The target was a PadR family transcriptional regulator.

Target sequence: MEYLILGLLLLTPMTGYELQRFIKQNLALICSSSAGSVQTALAKLEKEGRVAAAETMEGRRRKKTFSITEAGRLAFETWVAQPMQAGKVKNMELARMFFLGLAQPGQRTAAIRDYIRQMEETEAVLTALRQQLRSAQAGPLPPGRDWDEVFRFQGCTIEYGIAAAAFERQWYGRLLKELEEEE

Starting binder sequence: SRVTPQMLKDIKAALKAAYKLGPETLAIAVGVILTILLFRADSGSDGVKIFNKLMDEVLEDIARENQ

Computed backbone of the complex, before any changes:
């Protein structure tokens, strides 16, 4: 939660409400923290000097806007540079596959077909998004950020997503073919 | 640095499809779409505001489809 908040505040200052709304709507499954954890993480980051709060008046209401500090920026940069770790990603469908021998044959083949369809749709969506990223890169670069590297690594996440979906489609496709031949 | 109506239409369609496909696909789409908007919008604040509006529209569309 804390590094997600720091990353968002690197983009722009935000209120606690804006952070909570953005994370709840868009990033809830990246962060496994419970409801209210955004407020707890902001309090910790503020106590550590990694974010600063500024109160302004918007009409008659007090508006508390959080900004990342230099200490917060350094903490985020240190976190991003940490060695990547194997086994951090959970694959709950492998856990389901562990028990597929206990399922009815028609039910398990139907579940596998639906998953293959979802992988096909994922490949199509990410392929379209790859084109949008490539098209958006055309034109003059804004100052202040290495946009070539930013776009390069966003392209890497798309290519990883396409490759992962293709692998699962092909692997479960072979499994499905084997199961259907037994019937 | 301009966000066009066609760009928003295409991005919204991708965001909606990714949301329905699950959290990993959504996370990739969010990162990429946010990068596009931050690059093209007038400011980081404007890019985030545009993103939030798109996501609100996607959630409203999905809610209507489930009725």
């Amino acid at each position: 939660m804390e590094y997600l908040i720091l990353g968002l505040l690197l983009l722009t200052p935000m209120t606690g409400y804006e952070l909570q709304r953005f994370i709840k709507q868009n990033l809830a499954l990246i962060c496994s923290s419970s409801a209210g954890s955004v407020q707890t993480a902001l309090a910790k980051l503020e106590k550590e000097g990694r974010v600063a709060a500024a109160e302004t008046m918007e009409g008659r209401r007090r508006k508390k806007t959080f900004s990342i500090t230099e200490a917060g920026r350094l903490a985020f940069e240190t976190w991003v540079a940490q060695p990547m770790q194997a086994g951090k990603v959970k694959n709950m469908e492998l856990a389901r596959m562990f028990f597929l021998g206990l399922a009815q044959p028609g039910q398990r083949t139907a579940a596998i077909r639906d998953y293959i369809r979802q992988m096909e749709e994922t490949e199509a969506v990410l392929t379209a998004l790859r084109q949008q990223l490539r098209s958006a890169q055309a034109g003059p670069l804004p100052p202040g950020r290495d946009w070539d590297e930013v776009f390069r690594f966003q392209g890497c996440t798309i290519e990883y997503g396409i490759a992962a979906a293709a692998f699962e489609r092909q692997w479960y496709g072979r499994l499905l073919k084997e199961l259907e031949e037994e019937e | 640095s301009r966000v066009t109506p066609q760009m928003l239409k295409d991005i919204k369609a991708a965001l909606k499809a990714a949301y329905k496909l699950g959290p990993e696909t959504l996370a990739i789409a969010v990162g990429v779409i946010l990068t596009i908007l931050l690059f093209r919008a007038d400011s980081g604040s404007d890019g985030v505001k545009i993103f939030n509006k798109l996501m609100d529209e996607v959630l409203e569309d999905i809610a209507r489809e489930n009725q």

All structures and outcomes were computed predictions, and none was confirmed by experiment.

The first candidate, R40W, ranked worse than the starting binder, which remained the template, the design on which further substitutions were made. In the binder's second helix, Arg40 had hydrogen-bonded to the backbone of target Ser135 and Ala136. Tryptophan still lay against Ala136 but made neither bond, a loss that may have outweighed a new hydrogen bond from binder Thr35 to target Gln154.

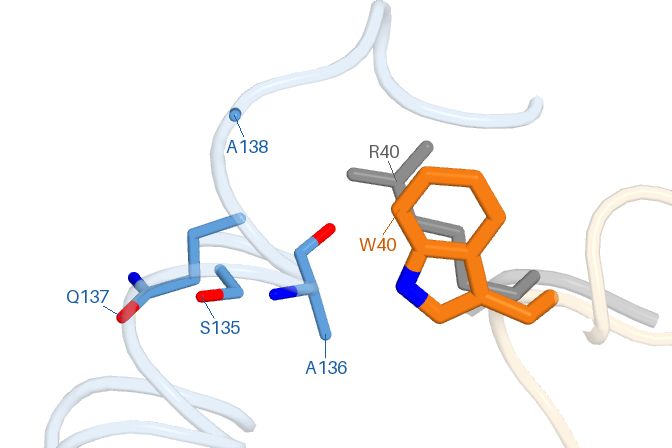
R40W is shown near target Ser135 and Ala136, with the old side chain in gray, the new one in orange and target residues in blue. These views use one predicted model apiece and draw its polar contacts as dashes; a bond that most other predictions lack is treated as absent in the text.

Combining L26Y, I33Q, L38M and M55N gave a far poorer predicted binder. In the template, Ile33 and Leu38 rested on target Leu129 and Leu11, respectively, while binder Leu26 and Met55 only grazed the region around target Asn26. The candidate could not be placed reliably on the target. Putting polar glutamine against a leucine may have been costly, but no single substitution could be blamed.

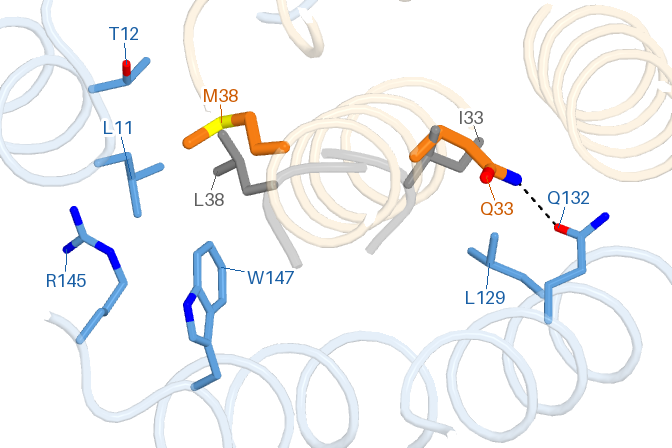
L38M and I33Q are shown with target residues including Leu11, Thr12 and Leu129.

Predicted affinity increased with A14I, in the first helix, and this candidate became the template. Alanine had scarcely reached target Val125 and Leu129, whereas isoleucine packed against Ala128 and Leu129. The larger hydrophobic side chain probably filled space beside this target helix. Nearby contacts also shifted: binder Ile11 met target Gln132, while binder Ala17, Leu21 and Thr25 lost some packing.

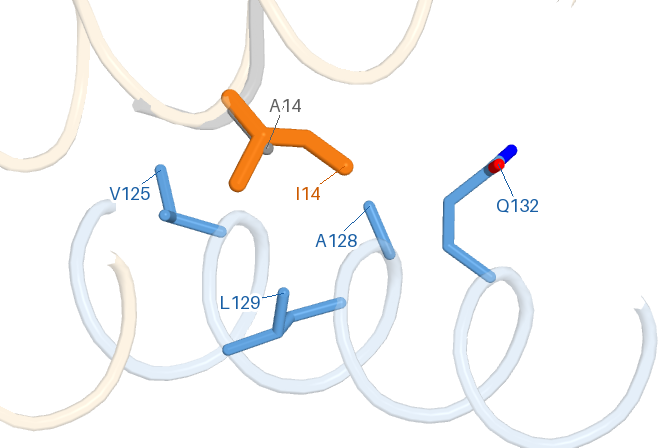
A14I is shown beside target Val125, Ala128, Leu129 and Gln132.

The second-helix substitution L38I ranked better and was carried forward. Both side chains lay against target Leu11 and Thr12, so the local contacts did not explain the gain. Isoleucine's different branching may have adjusted how the helix sat, since binder Thr25 regained target Thr122 while binder Phe39 lost contact with target Ala136.

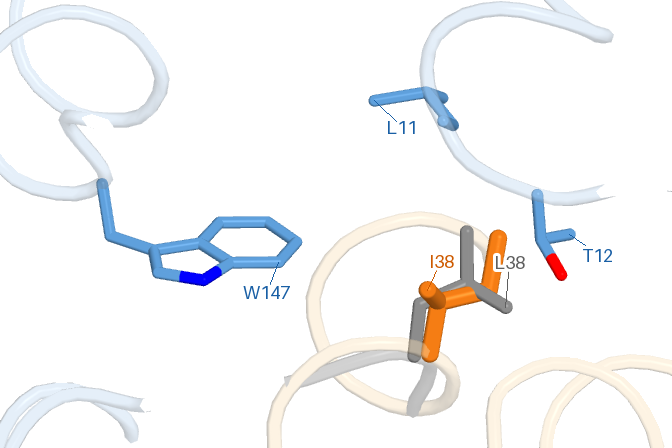
L38I is shown with target Leu11, Thr12 and Trp147.

With F39P, predicted affinity decreased sharply, and the template was kept. Binder Phe39 had occupied a hydrophobic patch formed by target Leu141, Pro142, Trp147 and Phe151. Proline stayed on this patch but no longer reached Phe151. Lacking a backbone amide hydrogen, it may also have destabilized the second helix.

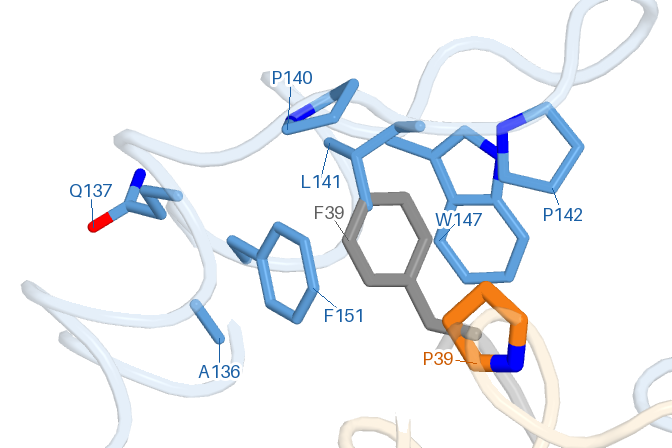
F39P is shown among target residues including Leu141, Pro142, Trp147 and Phe151.

A candidate carrying L21T, V30G, F39M and K49S was predicted to bind better and became the template. Flexible Met39 retained the phenylalanine's partners and added target Ala136. Binder Thr21 kept target Glu121 and Thr122 but released Gln118 and Val125, and binder Gly30 gave up most of the packing on target Phe22 and Asn26. In the third helix, replacing Lys49 removed both a salt bridge to target Glu58 and a likely repulsion from target Lys63. The benefit could not be assigned to any one substitution.

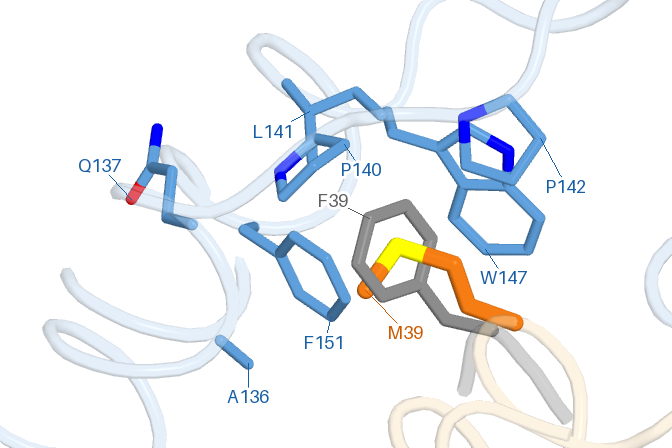
F39M is shown with target residues including Ala136, Leu141, Trp147 and Phe151.

Together, M39L and M55K ranked worse and were not retained. Leu39 held on to target Pro142, Trp147 and Phe151 but lost Ala136 and Leu141. In the third helix, Lys55 packed against target Gln25 and hydrogen-bonded to Asn26, where methionine had made only glancing contact. Either leucine's fit in the patch or the new charge at position 55 could have been responsible.

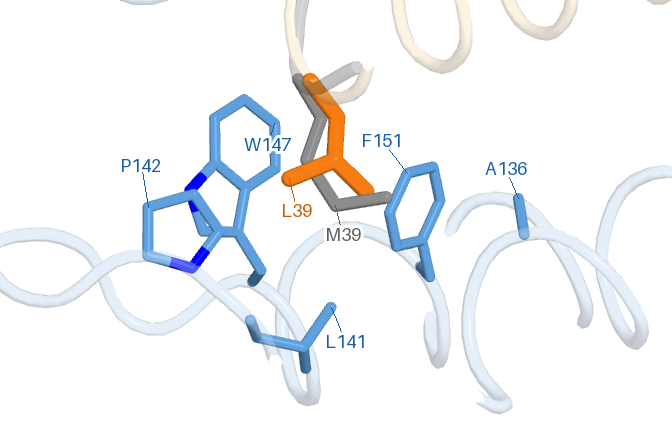
M39L is shown with target Ala136, Leu141, Pro142, Trp147 and Phe151.

S49H left predicted affinity essentially unchanged, and the template stood. Binder Ser49 had only brushed target Glu18, and histidine found no consistent partner, suggesting that neither side chain contributed much to the interface.

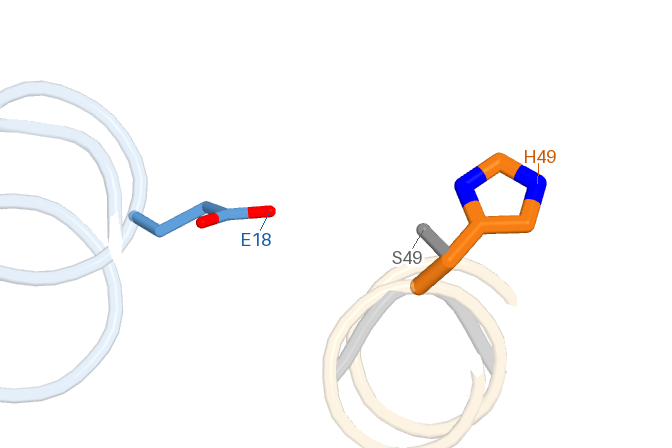
S49H is shown near target Glu18.

The L59T candidate ranked about level with the template and did not replace it. Leucine and threonine alike sat at the fringe of target Gln25, which probably explained why this third-helix position tolerated a smaller, more polar residue. Added packing between binder Met55 and target Gln25 brought no evident benefit.

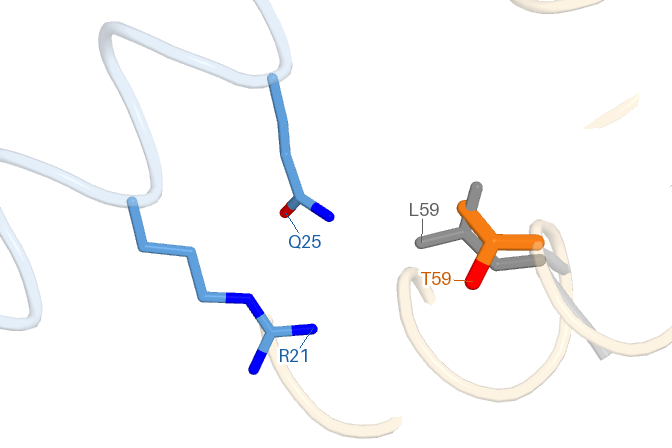
L59T is shown beside target Arg21 and Gln25.

Pairing I33L with D56R made little difference to predicted binding, and neither was kept. Leu33 preserved the hydrophobic contact with target Leu129. Arg56, in the third helix, replaced a salt bridge to target Arg21 with a close approach of like charges. That salt bridge may have been worth little, as is common near solvent, or its loss may have been offset by new packing of binder Met55 and Leu59 on target Gln25.

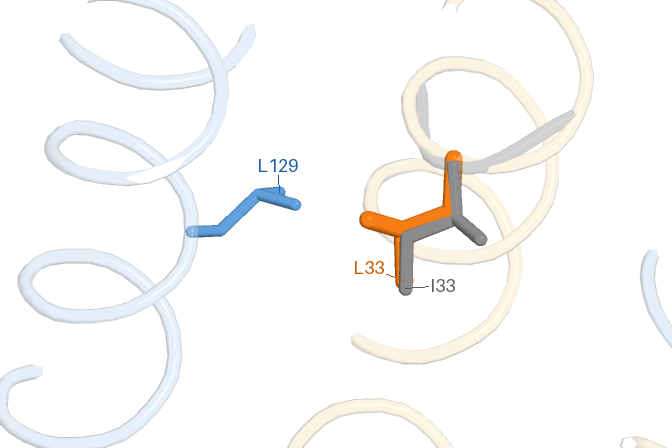
I33L is shown with target Leu129.

I28Q yielded a comparable predicted binder, leaving the template as it was. In the second helix, Ile28 had rested against target Leu126 and Ile158. Glutamine kept Ile158 and hydrogen-bonded to the side chain and backbone of target Thr157, but both it and binder Thr25 lost Leu126. The polar bonds appeared roughly to compensate for the lost hydrophobic packing.

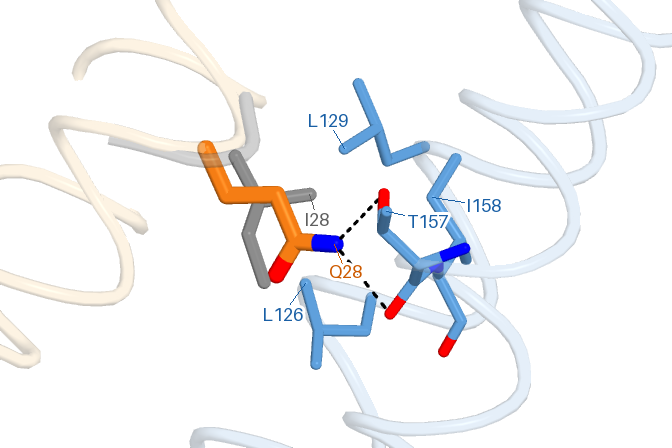
I28Q is shown with target Leu126, Leu129, Thr157 and Ile158.

The ranking held about steady with L34M and S49K, which were not carried forward. Met34 maintained the leucine's contact with target Phe22 and also reached target Met14, while Lys49 restored the salt bridge to target Glu58. These additional contacts did not translate into a predicted advantage.

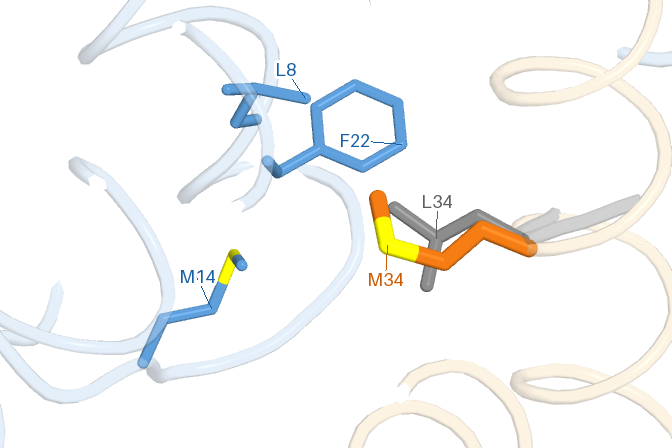
L34M is shown with target Leu8, Met14 and Phe22.

When I36N was combined with L59I, predicted affinity decreased, and the template was retained. Binder Ile36 had packed against target Ala136 and Phe151, whereas asparagine only skimmed Gln132 and Ala136. Binder Met39 also lost its contact with Ala136. Because position 59 remained peripheral and had already tolerated threonine, the loss of hydrophobic packing at position 36 was the likelier cause, although it was not tested alone.

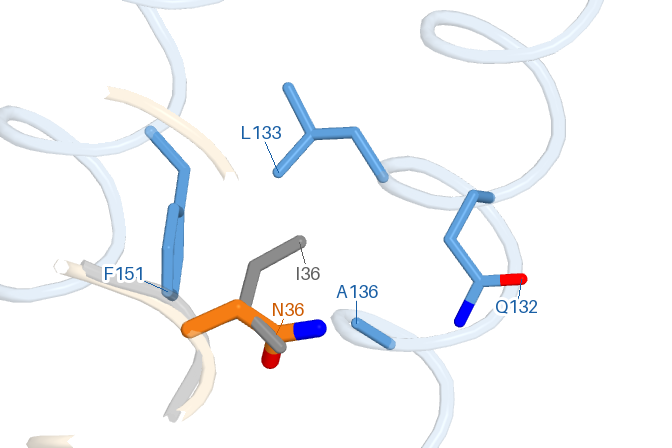
I36N is shown with target Gln132, Leu133, Ala136 and Phe151.

The candidate with I28N, T35K, I36T and G44A ranked far worse and was set aside. No dependable binding arrangement emerged, so only the template's contacts offered clues. There, Thr35 lay against target Phe151 and hydrogen-bonded to Gln154, binder Ile28 and Ile36 covered hydrophobic surface, and binder Gly44 lightly touched target Thr12. A long, charged lysine at position 35, together with polar replacements for both isoleucines, plausibly disrupted this face of the second helix.

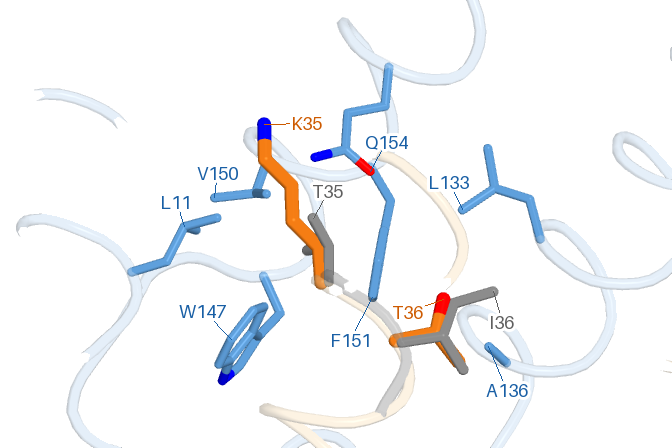
T35K and I36T are shown with the candidate laid onto the template's pose, near target Leu133, Ala136, Phe151 and Gln154.

With M39V and R40L, the candidate was predicted to bind better and became the template. Val39 kept target Pro142, Trp147 and Phe151 but lost Ala136 and Leu141, just as leucine had, so those losses did not in themselves rule out an improvement. Leu40 packed against target Ala136, which Arg40 by then hardly touched, and binder Arg2 gained hydrogen bonds to the backbone of target Ser135 and Ala136. Leu40 may thus have covered surface vacated at position 39 while Arg2 took on the original role of Arg40, but the two substitutions were not tested separately.

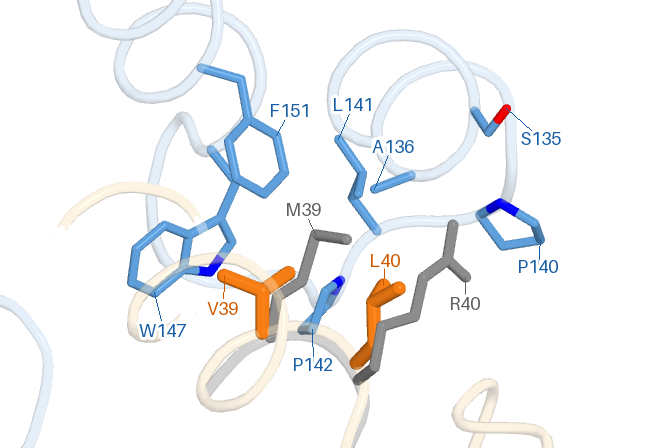
M39V and R40L are shown with target residues including Ser135, Ala136, Pro142, Trp147 and Phe151.

This candidate was the best overall and ranked far better than the starting binder, with a confidently predicted interface. It carried A14I, L21T, V30G, L38I, F39V, R40L and K49S.

Final binder sequence: SRVTPQMLKDIKAILKAAYKTGPETLAIAGGVILTILIVLADSGSDGVSIFNKLMDEVLEDIARENQ

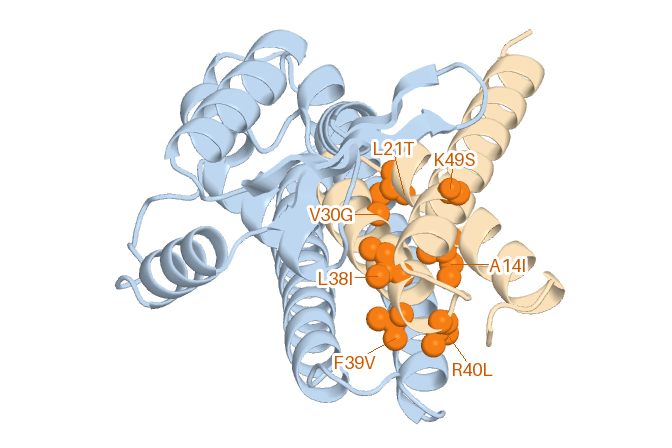
The final complex is shown with the target in pale blue, the binder in pale orange and the side chains that differ from the start as orange spheres.

Overall, the predictions favored a largely hydrophobic second helix as the core of the interface. Binder Ile28, Val32, Ile33 and Ile36 covered the surface formed by target Leu126, Leu129, Leu133, Phe151 and Ile158, and the small, polar Thr35 bonded to target Gln154. Isoleucine was preferred over alanine at binder position 14, beside target Ala128 and Leu129, and over leucine at position 38, beside target Leu11 and Thr12. Position 39 suited a hydrophobic side chain that reached target Pro142, Trp147 and Phe151. The best-ranked arrangement paired valine there with Leu40, while binder Arg2 bonded to the target backbone at Ser135 and Ala136.

The predictions disfavored proline at binder position 39, tryptophan at position 40, and combinations that put polar residues at 33 or 36 or lysine at 35. They tolerated glutamine at 28, where it found a hydrogen-bonding partner, and were largely indifferent to S49H and L59T at the edge of the interface.